The starting design is a 116-residue nanobody that sits against a DUF4440 domain-containing protein from Pseudomonas, mainly through its CDR3 and CDR1 loops. Nothing here is measured: all structures and effects on binding are computed.

Target: MELEQLLFGLEEELLEGATRSDAVRLSQLLADDFVEFGASGNVWGCKDEVIAGLQEEVFSVRRMSGFAVKVLGEGVALVTYRCHREGVGDSLRSSVWREEKGRWRMVFHQGTPAAVV

Starting binder: QVQLQESGGGLVQPGGSLRLSCAASGDISSFADYGWYRQSPGKQRELVATIDRDGGTSHVYSVKGRFTISRENAKNAWYLQMNSLKPEDTGVYYCHAAGYLDYDSWGQGTQVTVSS

Predicted starting complex, target first:
Amino acid sequence: MELEQLLFGLEEELLEGATRSDAVRLSQLLADDFVEFGASGNVWGCKDEVIAGLQEEVFSVRRMSGFAVKVLGEGVALVTYRCHREGVGDSLRSSVWREEKGRWRMVFHQGTPAAVV
Amino acid sequence: QVQLQESGGGLVQPGGSLRLSCAASGDISSFADYGWYRQSPGKQRELVATIDRDGGTSHVYSVKGRFTISRENAKNAWYLQMNSLKPEDTGVYYCHAAGYLDYDSWGQGTQVTVSS
């Protein structure tokens, strides 16, 4: 399985409402040391809090474009893409993924607001 | 999705006060932080203040001591008390709520004008 296809599938899954409300699946997809730089400029470094907060999300449909993977080293990849959120707007997203015993988990996420294209 | 609505803007003299309110159309418990931004003519939108779910606050230097952000859990609302207003505070003020994994919302903005 090509790494790009695998990570595309994982990122696409994270955009689904069913996944975002599924605490067990989110725990499998996020690393125990997961960190997000929030849109507020704050650092969010508690995986359990992130998962709990998403349980109460009012979901909106998201689509990816411009998906790219850059291999940074053995078992480490940078993912970038544009996320279109219907009724809200676009953002550029970046994620760092790490392979842990045959499973890829997201260790870092950040979004930057972007103009709609 | 959650809609945010600002209120409390207007015209005020230098040294005056205004209280901005942000009301949310639904439960805001999924957000991690709540905030206020402003945009002056010809400038980029800038952060003014934030308050987190635990009540921790942060204010930019230019408003520290004059502006106070607060949150009212029961009403799905947060506020910006603006005292000792200066002409430099003139701009459109936006409320913002930031959630995990690209889940944020913006208000449409309310005008604040400080002039004699």

Numbering is sequential along each chain. In the binder's CDR3, Tyr100 lies against a target helix, His96 and Ala98 meet the target's Ala39 loop, and Asp102 and Asp104 pair with target arginines. From CDR1, Asp33 hydrogen-bonds to target Ser40, Asn42 and Trp44.

The first variant is Asp102Asn/Asp104Thr. Binder Asp102 forms a salt bridge with target Arg93, and Asp104 with target Arg85. Honestly, this mutant looks like an improvement in the prediction, and it becomes the current lead. Asn102 rests against target Arg93 and Gly111 and makes a backbone hydrogen bond to Glu36, while Thr104 keeps a backbone bond to target Arg85. The salt bridges seem dispensable here, though neither substitution can take sole credit.

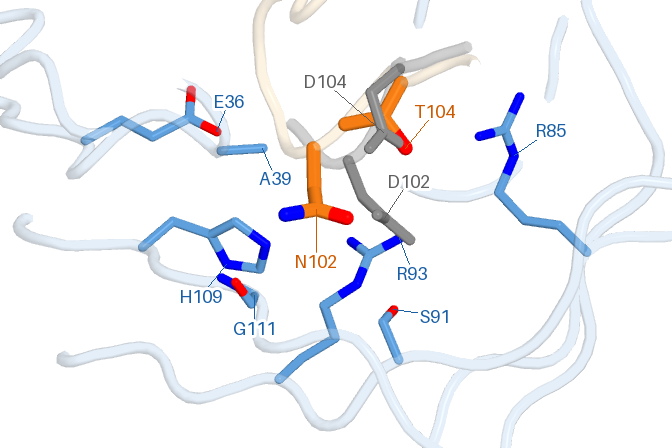
Asp102Asn/Asp104Thr, with old side chains gray, new ones orange, and target residues, including Glu36, Arg85 and Arg93, blue. Only one of the repeated predictions is pictured each time, with dashes for its possible hydrogen bonds; the text counts only contacts that most of the models share.

Binder Gly99 grazes target Glu36 and Trp44, while Leu101 nestles against target Phe34, Leu54 and His109. Gly99Ser/Leu101Trp: a far worse predicted binder than the current lead. No reliable pose emerges. Both residues grow, so crowding is possible.

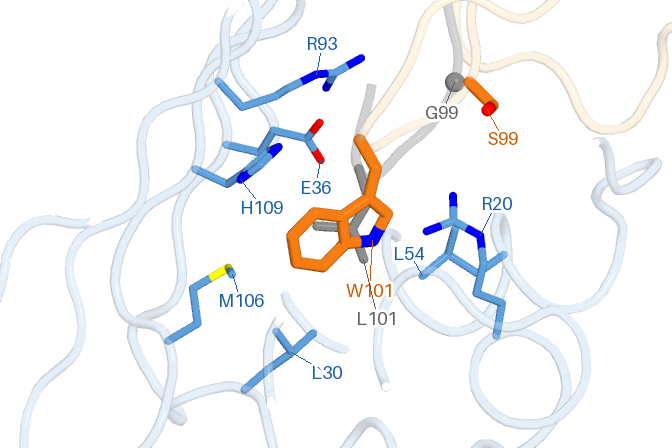
Gly99Ser/Leu101Trp beside target Glu36, Leu54 and His109.

Ala32Tyr/Tyr103Gly changes an alanine touching target Trp44 and a tyrosine touching target Glu57, Val58 and Arg85. Once this variant is considered, binding is expected to decrease sharply relative to the current lead. Its placement is uncertain, so contacts cannot show which substitution is responsible.

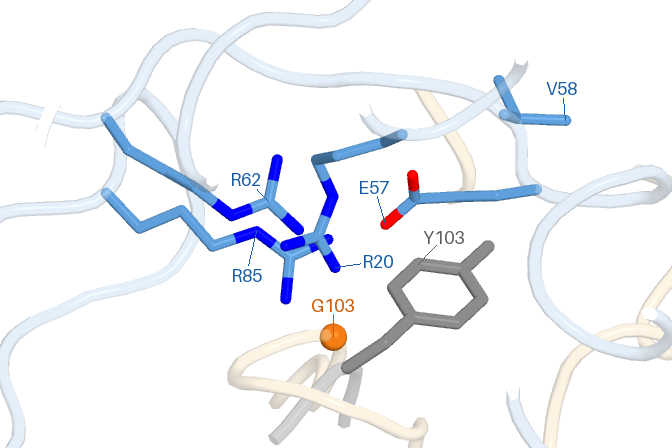
Tyr103Gly beside target Glu57, Val58 and Arg85.

Binder Ser29 hydrogen-bonds to target Glu56, and Asn102 lies against target Arg93. As a result of Ser29Arg/Asn102Arg, predicted affinity decreases steeply. The binding geometry is unresolved, although a positive charge next to target Arg93 could be unfavorable.

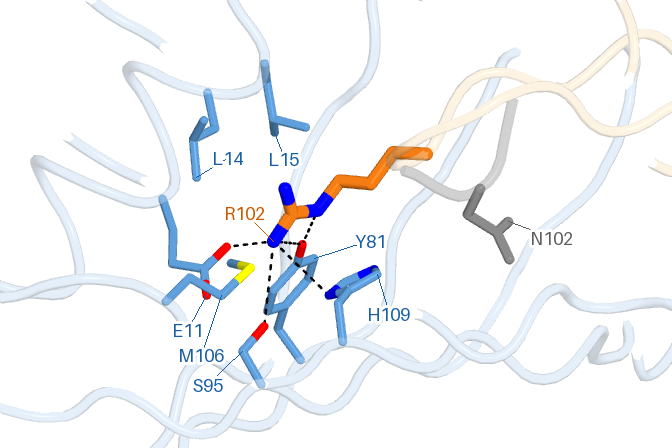
Asn102Arg with target Glu11, Leu14, Tyr81 and His109.

The Ser29Ile/Ala32Ser variant is built from the current lead, altering its hydrogen-bond partner for target Glu56 and its methyl group against target Trp44. It is predicted to be much the weaker binder, with no dependable pose. Isoleucine has no hydroxyl, and serine makes a nonpolar contact polar; either might matter.

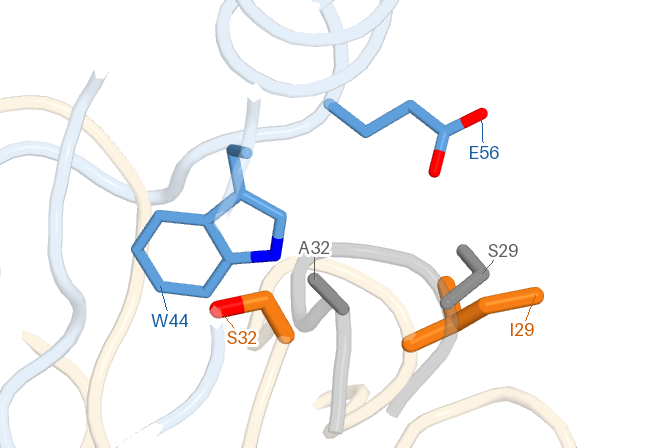
Ser29Ile/Ala32Ser with target Trp44 and Glu56.

Gly99Phe/Leu101Met returns to the glycine near target Trp44 and the leucine against target Phe34, Leu54 and His109. If you make these substitutions, modelled binding goes down a long way. The complex cannot be placed with confidence; perhaps position 99 has little room for a side chain.

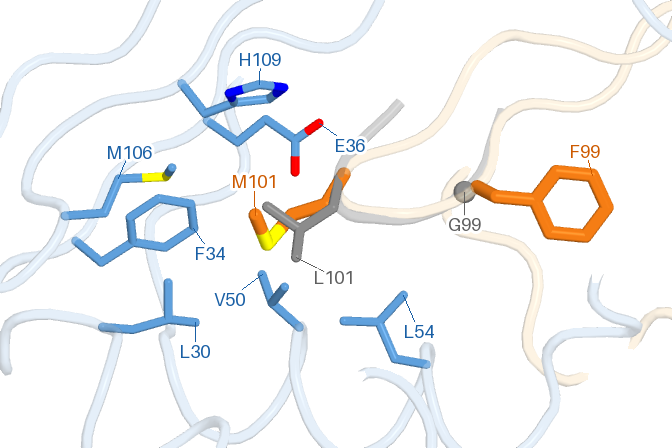
Gly99Phe/Leu101Met among target Phe34, Glu36, Leu54 and His109.

Asn102Asp/Tyr103Arg replaces the asparagine beside target Arg93 and the tyrosine bonded to the backbone of target Val58. Honestly, the modelled mutant looks like a big step backward. Asp102 forms salt bridges with target Arg62, Arg85 and Arg93, and Arg103 with target Glu56. However, the pose shifts and binder Asp33 loses its bond to target Trp44, suggesting that new charge pairs need not repay disruption elsewhere.

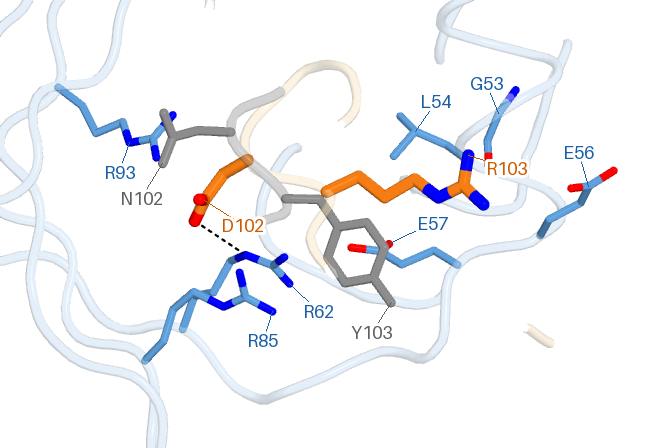
Asn102Asp/Tyr103Arg with target Glu56, Arg62, Arg85 and Arg93.

Binder Asp27 has no steady partner, and Thr50 only brushes target Ser40. Asp27His/Thr50Ile: a better predicted binder, carried forward as the current lead. Ile50 now presses against target Ser40 and His27 remains unengaged, while binder Tyr37 loses a bond to the backbone of target Ala39. Closer packing may help, as may removing a negative charge that started out near target Glu56.

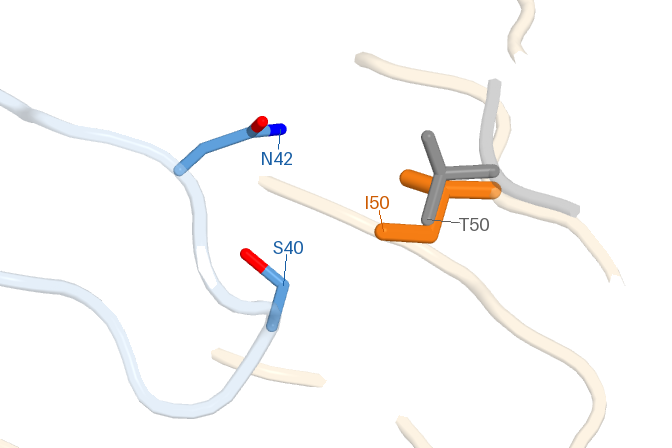
Thr50Ile beside target Ser40 and Asn42.

Ile50Arg/Tyr100Arg alters that contact with target Ser40, along with the ring lying across target Trp44, Glu49, Val50, Gly53 and Leu54. With this variant, binding is expected to fall far below that of the current lead. No clear pose is found, but a charged group plausibly suits the ring's largely nonpolar site poorly.

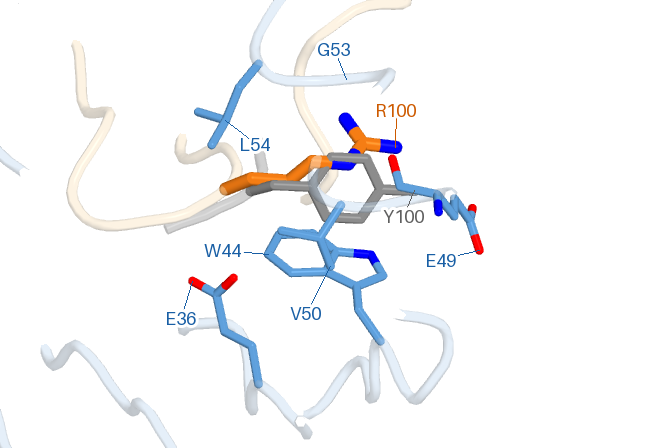
Tyr100Arg with target Trp44, Glu49, Val50 and Leu54.

Binder Tyr100 covers that same patch, while Asn102 touches target Arg93 and Gly111. As a result of Tyr100Phe/Asn102Met, computed affinity decreases greatly. Without a trustworthy structure, the missing hydroxyl cannot be separated from the loss of polarity at position 102.

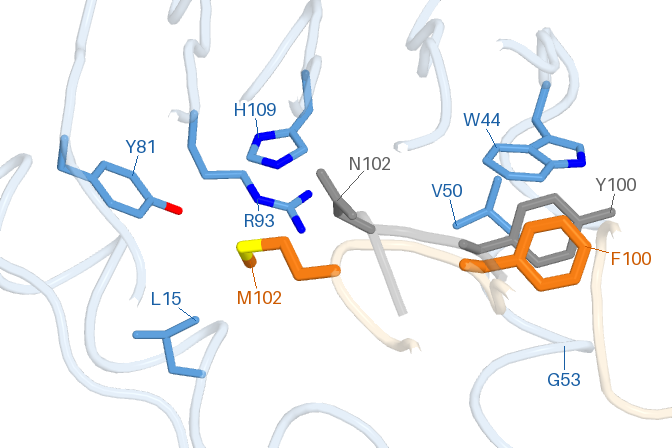
Tyr100Phe/Asn102Met with target Trp44, Val50, Tyr81 and Arg93.

The Arg53Gly/Leu101Val variant is built from the current lead, whose Arg53 skims target Gly53 and whose Leu101 meets target Phe34, Leu54 and His109. It is predicted to be by far the weaker binder, and its pose is doubtful. The shorter, branched valine may fit less well, though the glycine could also contribute.

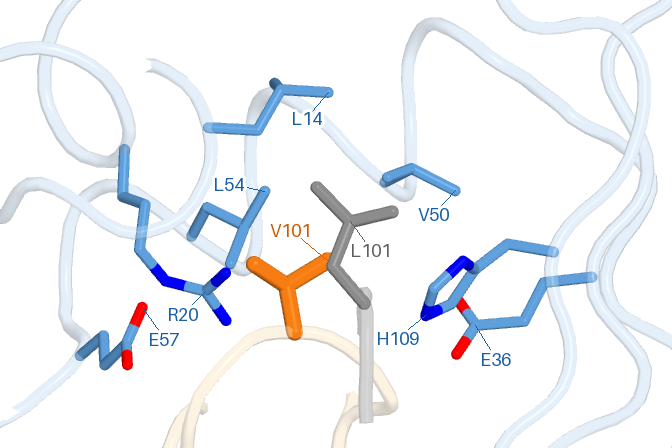
Leu101Val, overlaid on the earlier design's pose, with target Arg20, Glu36, Leu54 and His109.

Asn102Asp/Tyr103Gly changes the asparagine against target Arg93 and the tyrosine contacting target Glu57, Val58 and Arg85. If you make this pair, predicted binding goes up, and the variant becomes the current lead. Asp102 forms salt bridges with target Arg62 and Arg93, Gly103 makes hardly any contact, and Leu101 leaves target Phe34. Each substitution fares badly earlier with a different partner, so context appears to matter. Glycine may give the loop freedom to seat the aspartate among the arginines.

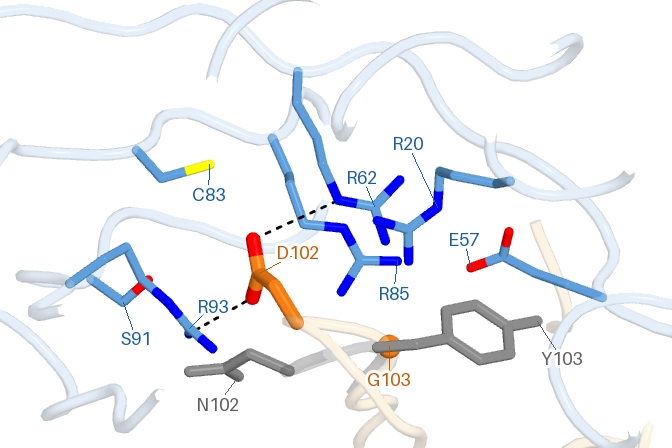
Asn102Asp/Tyr103Gly with target Arg62, Arg85 and Arg93.

Leu101Glu/Gly103Trp replaces the leucine against target His109 and the glycine just reaching target Arg62 and Arg85. Frankly, the prediction makes this mutant look like a major setback. It has no settled pose. A carboxylate near target Glu36 and added bulk in the loop are both possible causes.

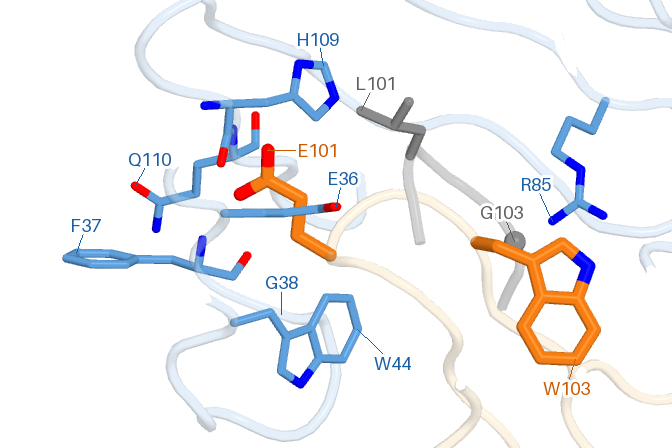
Leu101Glu/Gly103Trp, overlaid on the earlier design's pose, with target Glu36, Trp44, Arg85 and His109.

Binder Ile50 leans on target Ser40, and Gly103 sits at the fringe of the target's arginines. Ile50Val/Gly103Ile: a worse binder, as modelled. Val50 keeps its contact and Ile103 reaches target Leu54 and Glu57, but binder His96 and Ala98 come away from target Ala39. The new packing may come at the expense of the old.

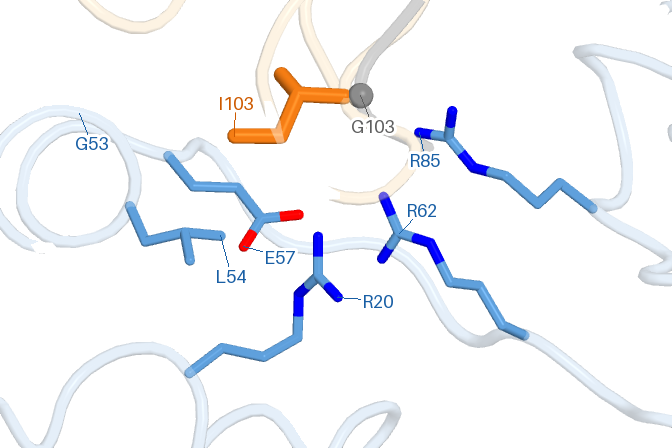
Gly103Ile with target Leu54, Glu57, Arg62 and Arg85.

Ala32Tyr/Ile50Thr changes the residues resting on target Trp44 and Ser40. Once both are in place, binding is expected to drop well below that of the current lead. Tyr32 reaches target Gly38, Ala39 and Val43, and Thr50 hydrogen-bonds to target Asn42. Yet binder Asp33 loses its bond to target Trp44, and His96 and Ala98 again leave target Ala39. The larger ring may be displacing its neighbors.

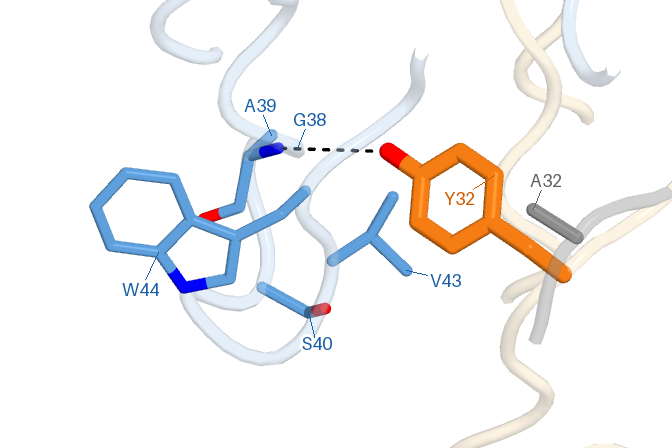
Ala32Tyr with target Gly38, Ala39, Val43 and Trp44.

Binder Ala98 fits against target Ala39, Ser40 and Trp44, and Ile50 shares the serine. As a result of Ile50His/Ala98Tyr, predicted affinity falls heavily. No convincing pose remains, possibly because tyrosine overfills the space that alanine occupies.

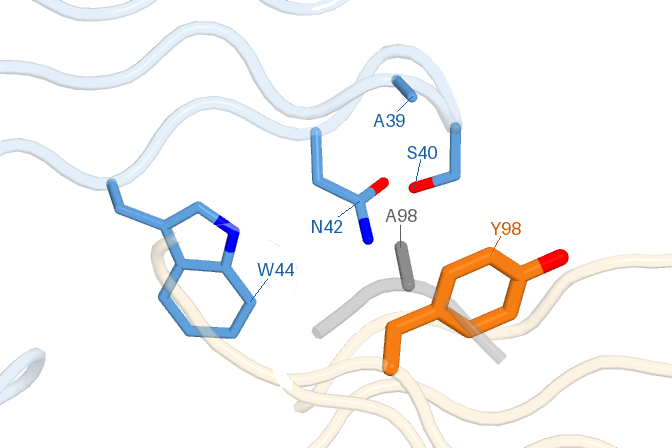
Ala98Tyr with target Ala39, Ser40 and Trp44.

The Ser29Glu/Leu101Met variant comes from the current lead, where Ser29 bonds to target Glu56 and Leu101 touches target His109. It is the weaker binder in the prediction. Met101 keeps the backbone bonds to target Arg20 and Glu36 and reaches Val50, Leu54 and Met106. Glu29 loses the serine's hydrogen bond, and binder Tyr100 loses a backbone bond to target Arg20. Repulsion from target Glu56 or altered loop packing could explain the decline.

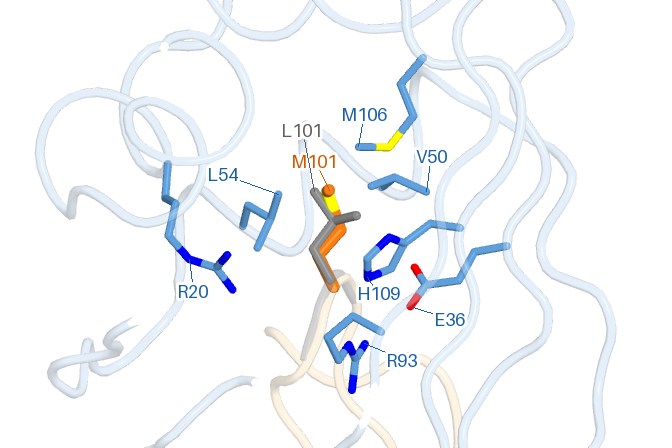
Leu101Met with target Val50, Leu54, Met106 and His109.

The best design overall carries Asp27His/Thr50Ile/Tyr103Gly/Asp104Thr, with position 102 back at aspartate. It has a confidently modelled interface and is predicted to bind far better than the start.

Final binder: QVQLQESGGGLVQPGGSLRLSCAASGHISSFADYGWYRQSPGKQRELVAIIDRDGGTSHVYSVKGRFTISRENAKNAWYLQMNSLKPEDTGVYYCHAAGYLDGTSWGQGTQVTVSS

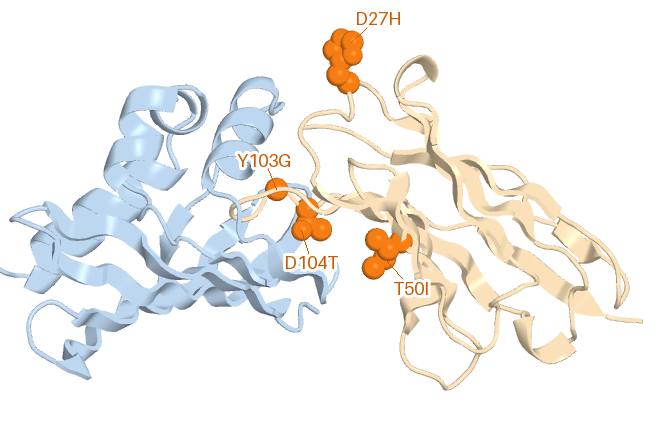
The final complex, with the target pale blue, the binder pale orange and side chains that differ from the start as orange spheres.

Against this target, the predictions favor an interface centered on CDR3. Binder Tyr100 supplies an aromatic ring for target Trp44 and the adjacent helix. Leu101 offers a medium-sized nonpolar side chain to target His109 while making backbone bonds to target Arg20 and Glu36. Asp102 brings a negative charge to target Arg62 and Arg93, and does best alongside Gly103 and neutral Thr104.

Around this center, the favored binder keeps small alanines at 32 and 98, hydrogen-bonding Ser29 and Asp33, and an isoleucine at 50 against target Ser40. The predictions argue against enlarging binder positions 32, 98 and 99, replacing Ser29, Tyr100 or Leu101, or gaining contacts at the cost of those with target Ala39 and Trp44. Because the substitutions come in pairs, each single-position preference remains an inference.